Target, the arginine repressor from Acidobacteriota: MIKEKRQQTIRNFIQAQNVGTQDELTELLSKAGFSVTQSSVSRDLDELGIIKANGFYAIPRKEKNENFGLQTLETAGENLIVARCEAGLASAACVKIDREKFEGIVGTIAGDDTIFIAIRNHKEQKAVLKKVWEIFEK

Starting minibinder: QLPRARISFKGSEEAGEEFARILARVLREEIRRGRPESPLGRALRAALRALQRRFPGSPEIRRFRSLLQ

Structure prediction before any mutation:
Amino acid sequence: MIKEKRQQTIRNFIQAQNVGTQDELTELLSKAGFSVTQSSVSRDLDELGIIKANGFYAIPRKEKNENFGLQTLETAGENLIVARCEAGLASAACVKIDREKFEGIVGTIAGDDTIFIAIRNHKEQKAVLKKVWEIFEK
Amino acid sequence: QLPRARISFKGSEEAGEEFARILARVLREEIRRGRPESPLGRALRAALRALQRRFPGSPEIRRFRSLLQ
């Protein structure tokens, strides 16, 4: 109840104005009547999936949040692409990759926070990496 | 504690064997560089174990058991 109301208020502030620091957000919440600590605000931001974009907090929209918690996408050797995701989101991200049916992918393996994408032809590794990155919109 | 054993692979046994060769090559390089217990190294071993469970009759995939010891 109080947590839900506090978190909705955070969403409202971030959508209504530019908020660049946790101190600013904490002050806004205090003025709105919430008794908050730095740790509670930090946890709220993590739970809401709020990111910094261009120096300000932003709520990823569904079309903007197509990244499914994707943190990194890197090559390993000549035939492997390694994706790192927030814990618990790798399976969903992997489903999105599988739906694209990119040619040249041998297969995918998804764990809790990691996806391996195997590429048959090493010449296509960079091209596939770029295509995979594109579906998650950075 | 969350289980990391929820690893899935969709594909043929031939694709799984090709994937296992690729994983093993990267894992061998991690071991050569002194990083067998890195997050990447642990994830590579988990993926190889998942392929072994998925295709237990594959001699090609079974060959990589020594990398998992």

Every structure and binding change described here is a computed prediction, not a measurement.

## Variant 1

With the starting binder as the reference, what does R6W/E18V/F19Q/L44F do?

Prediction: It is expected to hurt binding badly. In the binder's first helix, F19 lies against target G107, T108, I109, F116 and A118; polar glutamine keeps only I109 and A118. E18V removes a salt bridge to target R120. In the second helix, F44 adds contact with target L80, while loop position 6 stays peripheral. Lost nonpolar contact and charge pairing are plausible causes, though no swap is tested alone.

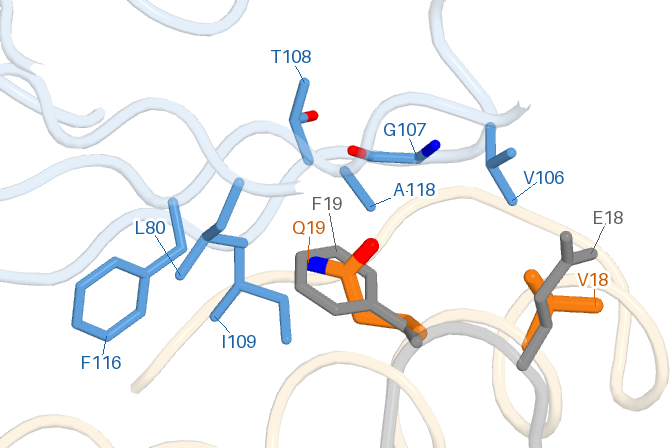
F19Q and E18V near target V106, I109, F116 and A118, with old side chains gray, new ones orange and target residues blue. The close-ups each come from a single predicted structure, whose polar contacts are dashed; the text follows the consensus of the predictions, so the two can differ.

## Variant 2

How does the binder fare with V26M/L51V?

Prediction: This pair is predicted to diminish binding sharply. In the first helix, M26 meets the same target residues as valine, A76 and L80. In the second, L51 rests on target I109, which the shorter valine hardly reaches. That loss may matter, as may methionine's extra length, but the contacts do not fully explain so large a drop.

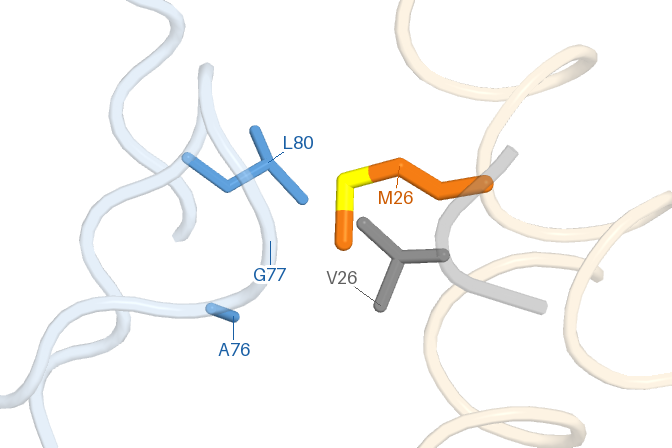
V26M beside target A76, G77 and L80.

## Variant 3

What follows from R4Y/R6D/F19I/L44F?

Prediction: Binding is predicted to be greatly impaired. Binder I19 retains target G107 and A118 but gives up T108, I109 and F116. Binder L40 also leaves target F116, and position 44 trades it for L80. In the loop, Y4 gains target T114 and F116, while D6 makes little contact. Isoleucine is nonpolar but branches near the backbone, so position 19 may need reach as well as hydrophobicity.

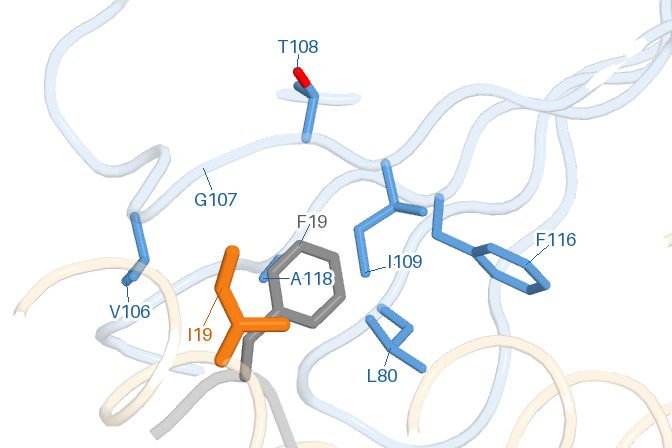
F19I among target G107, T108, I109, F116 and A118.

## Variant 4

Does F9Q/L44Y change binding?

Prediction: The two swaps are expected to hurt severely. The binder's loop residue F9 leans on target I109, whereas glutamine finds no steady partner. Y44 meets target A76 and L80 in place of F116, the binder shifts, and its V26 loses target L80. Either the missing loop ring or the added bulk at 44 could be responsible.

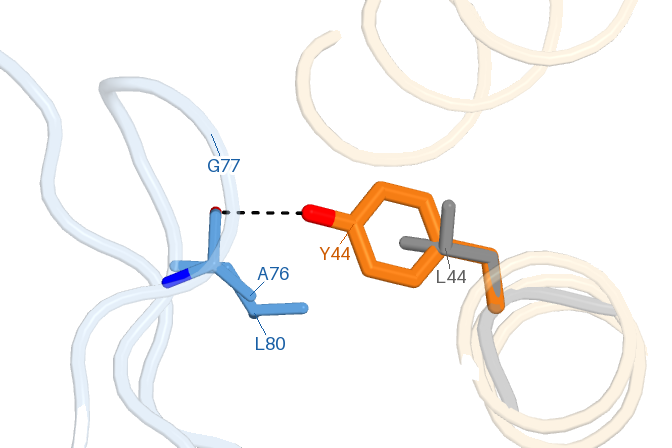
L44Y near target A76, G77 and L80, with the old binder overlaid on the new pose.

## Variant 5

What is the effect of L2M/A43D?

Prediction: This variant is predicted to improve binding. In the second helix, D43 keeps alanine's contact with target F116 and adds a salt bridge to target R84. Near the binder's N terminus, M2 grazes target D112, where leucine had no steady contact, and Q1 gains a backbone hydrogen bond to target D113. Pairing a carboxylate with arginine is a likely contributor, although the swaps are not separated. Both carry forward into the new reference.

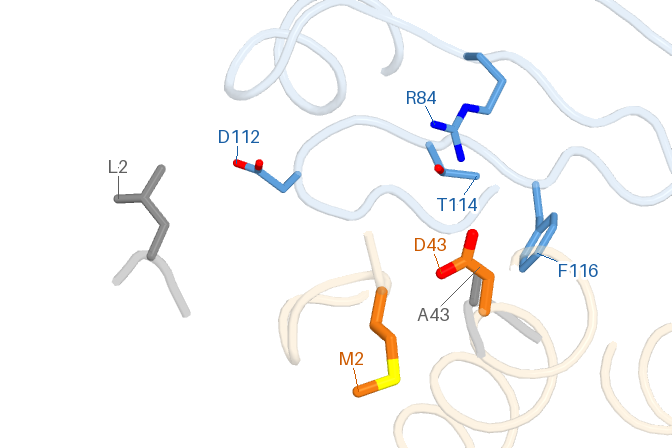
A43D and L2M with target R84, D112, T114 and F116.

## Variant 6

What happens when S8V/F9Y/F19M/P39R is added?

Prediction: Together these swaps are predicted to boost binding. Loop positions 8 and 9 touch the target only lightly in the reference; now V8 forms a backbone-to-backbone hydrogen bond with target A110, and Y9 rests on target I109. Flexible, nonpolar M19 keeps all of phenylalanine's partners except target F116. In the second helix, R39 replaces an unengaged proline and forms a salt bridge with target D113, though it also lies against the like-charged target R84. Any of these may contribute, and all four join the reference.

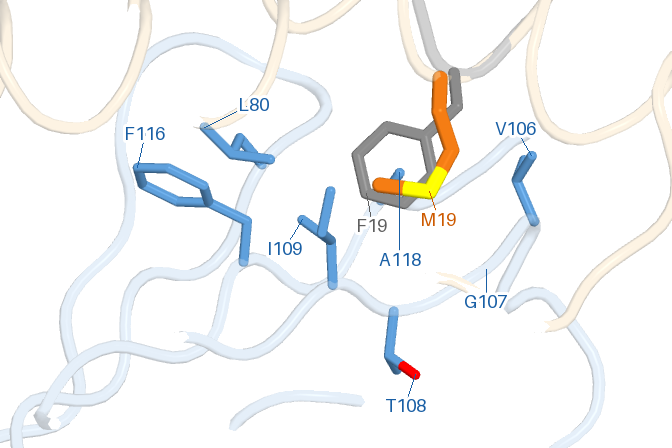
F19M among target G107, T108, I109, F116 and A118.

## Variant 7

How does E18V/L23I/L44Y/A50K compare with the reference?

Prediction: It is predicted to impair binding. V18 still meets target V106 but cannot pair with R120. In the same helix, L23 sits against target L80 and F116, whereas isoleucine only brushes the surface. Y44 adds target L80, yet binder V26 and L40 lose their contacts with target L80 and F116, respectively, perhaps because the ring crowds them. K50 gives up a faint touch on target I109.

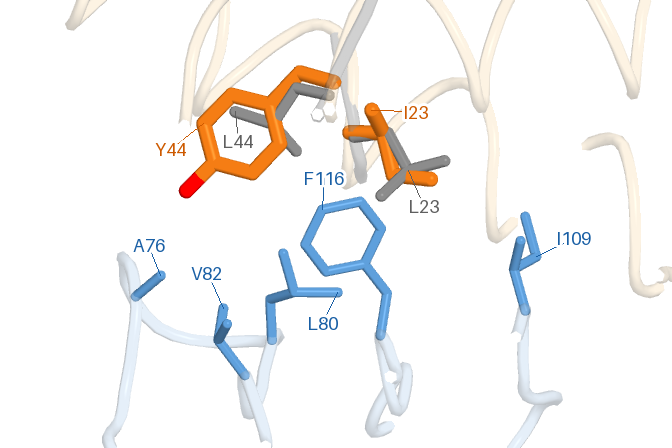
L44Y and L23I near target A76, L80, I109 and F116.

## Variant 8

What does R4P/I7A do to binding?

Prediction: Binding is expected to stay about the same, and the reference is kept. Loop position 4 has no steady target contact as either arginine or proline. Binder I7 lies against target I109, while alanine merely skims I109, A110 and G111. This suggests that the contact made by I7 contributes little.

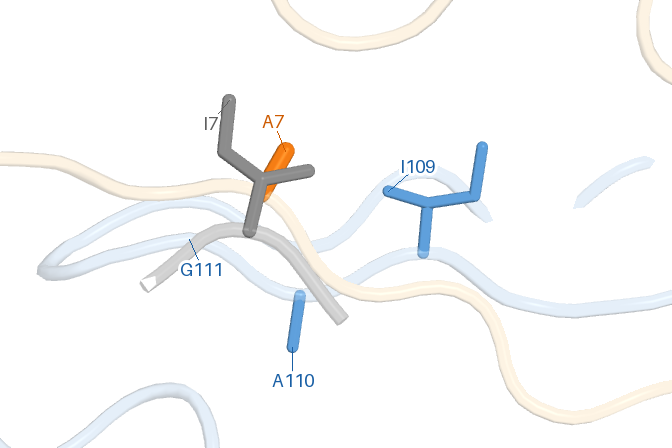
I7A beside target I109, A110 and G111.

## Variant 9

Where does D43E/L51T leave the binder?

Prediction: The pair is expected to hurt. E43 preserves the salt bridge to target R84 and the contact with F116, and adds a hydrogen bond to T114, but its longer side chain brings negative charge near target D113. Small, polar T51 nearly loses target I109. Binder V8 also loses its hydrogen bond to target A110, and Y9 leaves target I109. Charge repulsion and poorer cover of I109 are both plausible explanations.

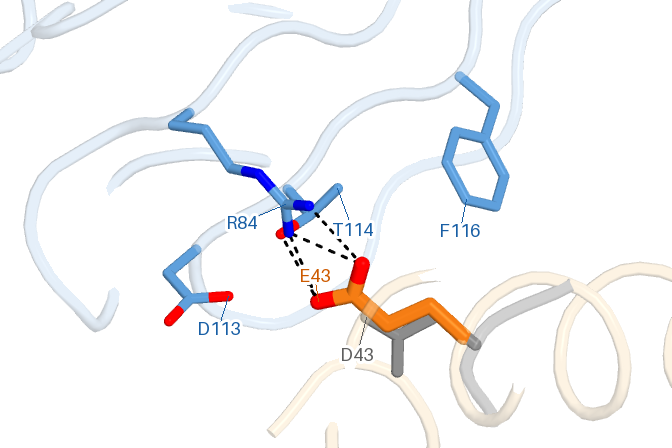
D43E with target R84, D113, T114 and F116.

## Variant 10

What comes of A5Y/R25E/V26I/L40I?

Prediction: These swaps are predicted to diminish binding. In the second helix, L40 presses on target F116, but its isomer isoleucine makes only glancing contacts. In the first, R25E removes a hydrogen bond to target N79, while I26 keeps target A76 and L80. Loop residue Y5 gains target D112 without rescuing the variant. Side-chain shape at 40 may matter, though its share is unknown.

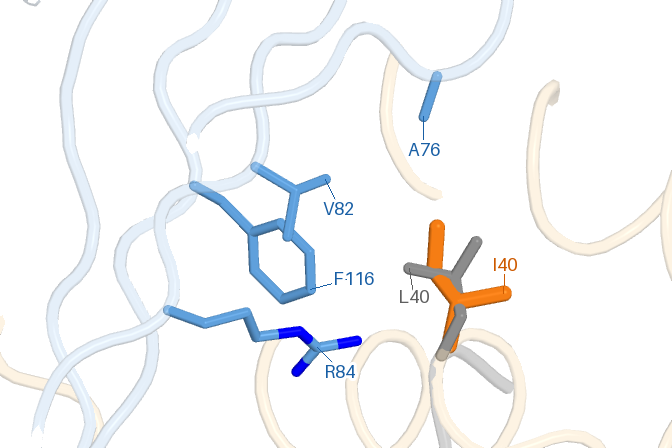
L40I near target A76, V82, R84 and F116.

## Variant 11

How does binding respond to V8W/I22V/L40D/L44H?

Prediction: It is predicted to be strongly impaired. The binder shifts, with W8 lying on target D98 and G107 and its backbone hydrogen bond moving from target A110 to T108. V22 keeps target N79 but loses L80 and A118. D40 exchanges target F116 for a salt bridge to R84, while H44 stays on F116. The binder's N-terminal loop gains contacts, but its Y9 and M19 both leave target I109. The new interactions apparently cannot replace the original nonpolar fit.

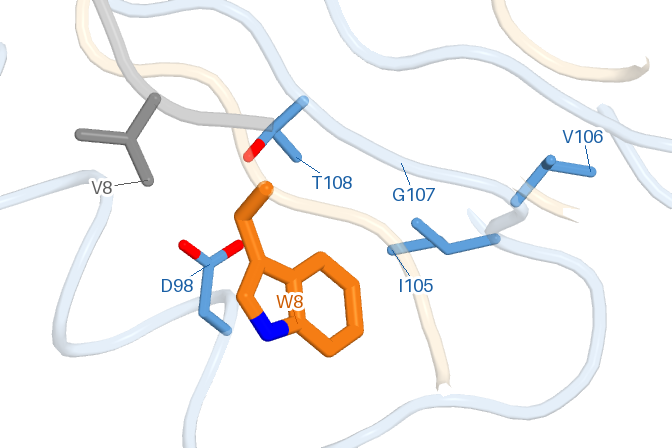
V8W near target D98, G107 and T108, with the old binder overlaid on the new pose.

## Variant 12

Does A5M/R6K/L40Y/D43Q make a difference?

Prediction: The combination is expected to hurt a great deal. Neutral Q43 forms hydrogen bonds to target R84 and T114 in place of the salt bridge, and binder R39 no longer rests on R84. The larger Y40 keeps target F116 and adds A76 and V82. In the loop, M5 reaches target G111, and K6 remains marginal. Despite the added contacts, the missing charge at 43 or the bulk at 40 may be costly.

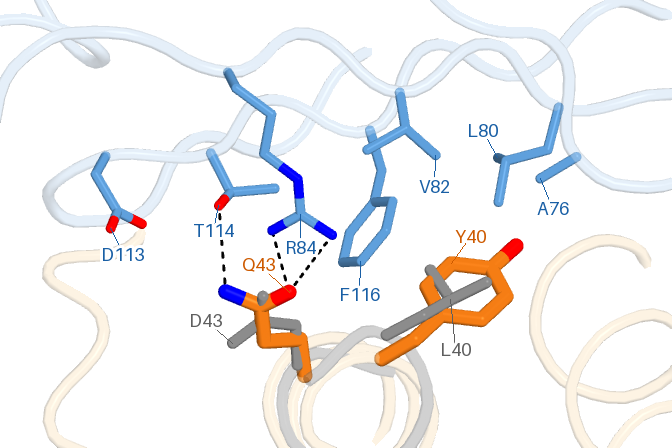
D43Q and L40Y with target A76, V82, R84, T114 and F116.

## Variant 13

What results from E18Q/L40A/D43R/A50E?

Prediction: Binding is predicted to diminish steeply. Q18 loses the salt bridge to target R120, and A40 falls short of target F116. R43 pairs with target D113 and hydrogen-bonds to T114, but sets a positive charge beside target R84. Binder E50 settles onto target I109 as binder L51 leaves it. The loss of both original acidic partners, along with leucine contacts, probably outweighs these gains.

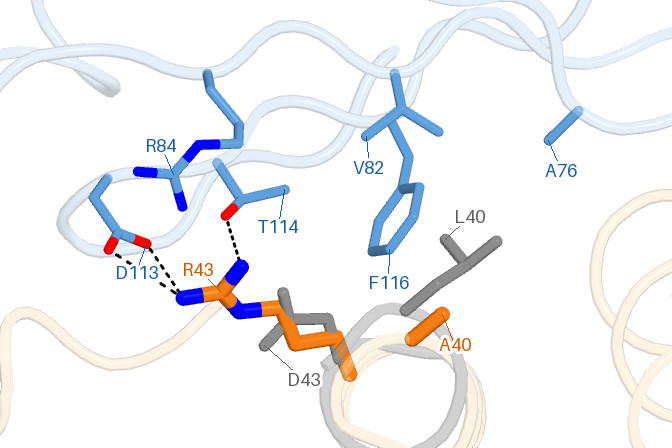
D43R and L40A near target R84, D113, T114 and F116.

## Variant 14

How does A15Y/R39K perform?

Prediction: This pair is predicted to impair binding. In the first helix, Y15 makes fuller contact with target V106 than alanine does. K39 behaves much like arginine, pairing with target D113 while lying against the positively charged target R84. The contacts do not explain the decline.

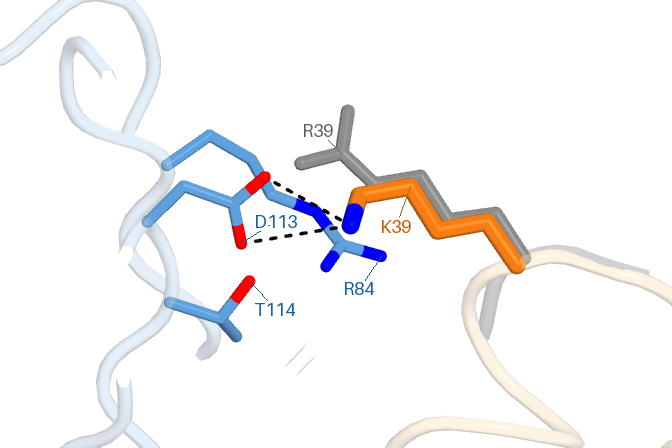
R39K beside target R84, D113 and T114.

## Variant 15

What happens with I7F/L44W?

Prediction: The two aromatic swaps are expected to hurt. Loop residue F7 extends beyond target I109 to A110, G111, T114 and F116. W44 keeps target F116 and adds A76 and L80, but binder L40 loses its hold on F116. Larger rings touch more of the target here, yet they may disturb the fit of their neighbors.

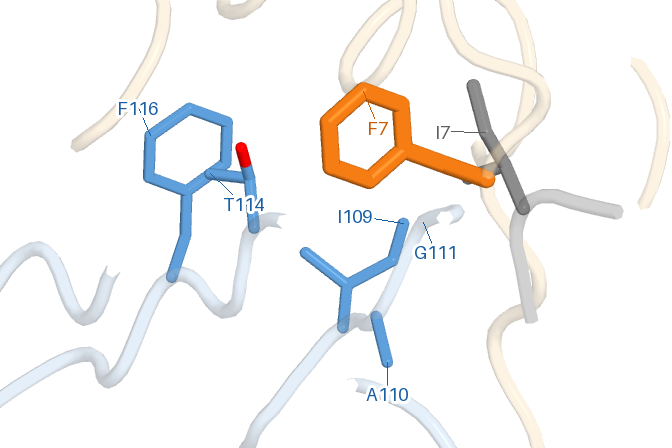
I7F among target I109, A110, G111, T114 and F116.

## Variant 16

What is the outcome of R6I/E18S/V26A/L40S?

Prediction: The set is predicted to diminish binding greatly. S18 loses the salt bridge to target R120 and most of the contact with V106. A26 leaves target A76 and only grazes L80, while S40 loses target F116. Loop position 6 stays peripheral. Shortening three interface side chains at once probably removes support from both helices.

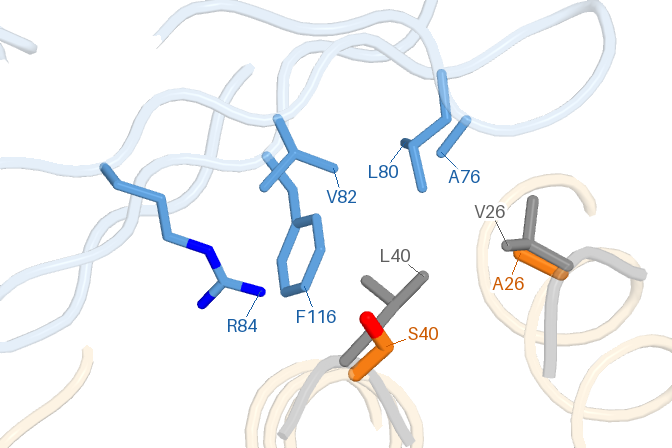
L40S and V26A with target A76, L80, R84 and F116.

## Variant 17

How does R25Q/R49L affect binding?

Prediction: Little change is expected, so the reference stands. Q25 remains near target N79 but lacks arginine's hydrogen bond, suggesting that this bond is dispensable. Position 49, in the second helix, has no steady target contact before or after the swap.

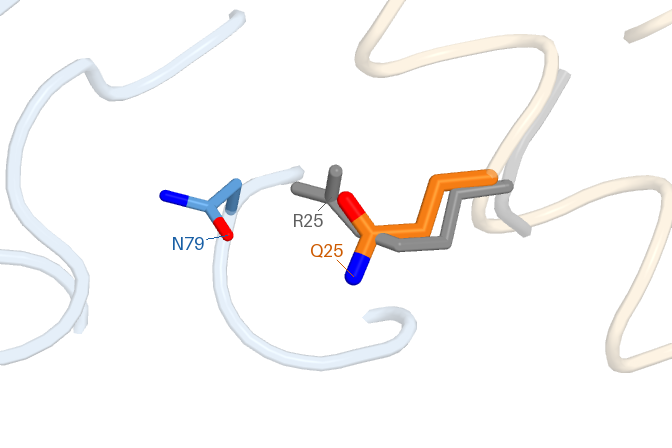
R25Q beside target N79.

## The resulting design

Variant 6 has the best predicted binding overall, carrying L2M/S8V/F9Y/F19M/P39R/A43D relative to the start, and its interface is modelled with confidence.

Final sequence: QMPRARIVYKGSEEAGEEMARILARVLREEIRRGRPESRLGRDLRAALRALQRRFPGSPEIRRFRSLLQ

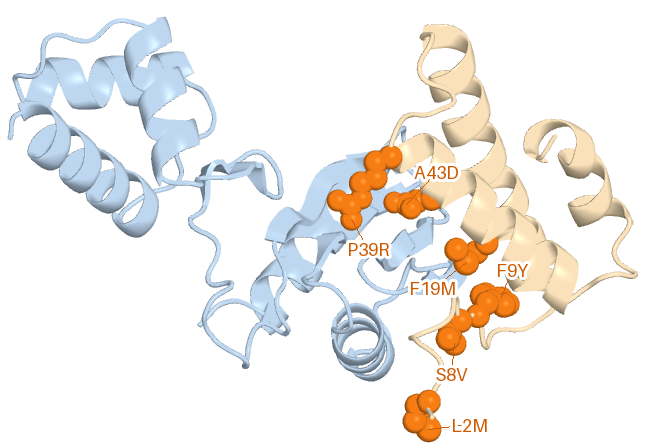
The final complex, with the target pale blue, the binder pale orange and the side chains that differ from the start as orange spheres.

## What this target wants

Because the swaps come in groups, preferences at single positions are inferences. The predictions favor nonpolar cover of the target's strands, especially L80, I109 and F116. The binder's first helix supplies I22, L23, V26 and methionine or phenylalanine at 19. Its second supplies A47 and leucines at 40, 44 and 51. In the loop, V8 bonds through its backbone to target A110, and Y9 covers target I109.

Around this patch, the favored binder has E18 facing target R120, D43 facing target R84, and R39 facing target D113. The contacts made by binder I7 and R25 appear less important.

The predictions favor avoiding rings at binder position 44, shorter side chains at 51, glutamine or isoleucine at 19, and replacements for E18, L40 or D43. Even conservative swaps appear in losing variants, so matching shape and charge seems to count for more than adding contacts.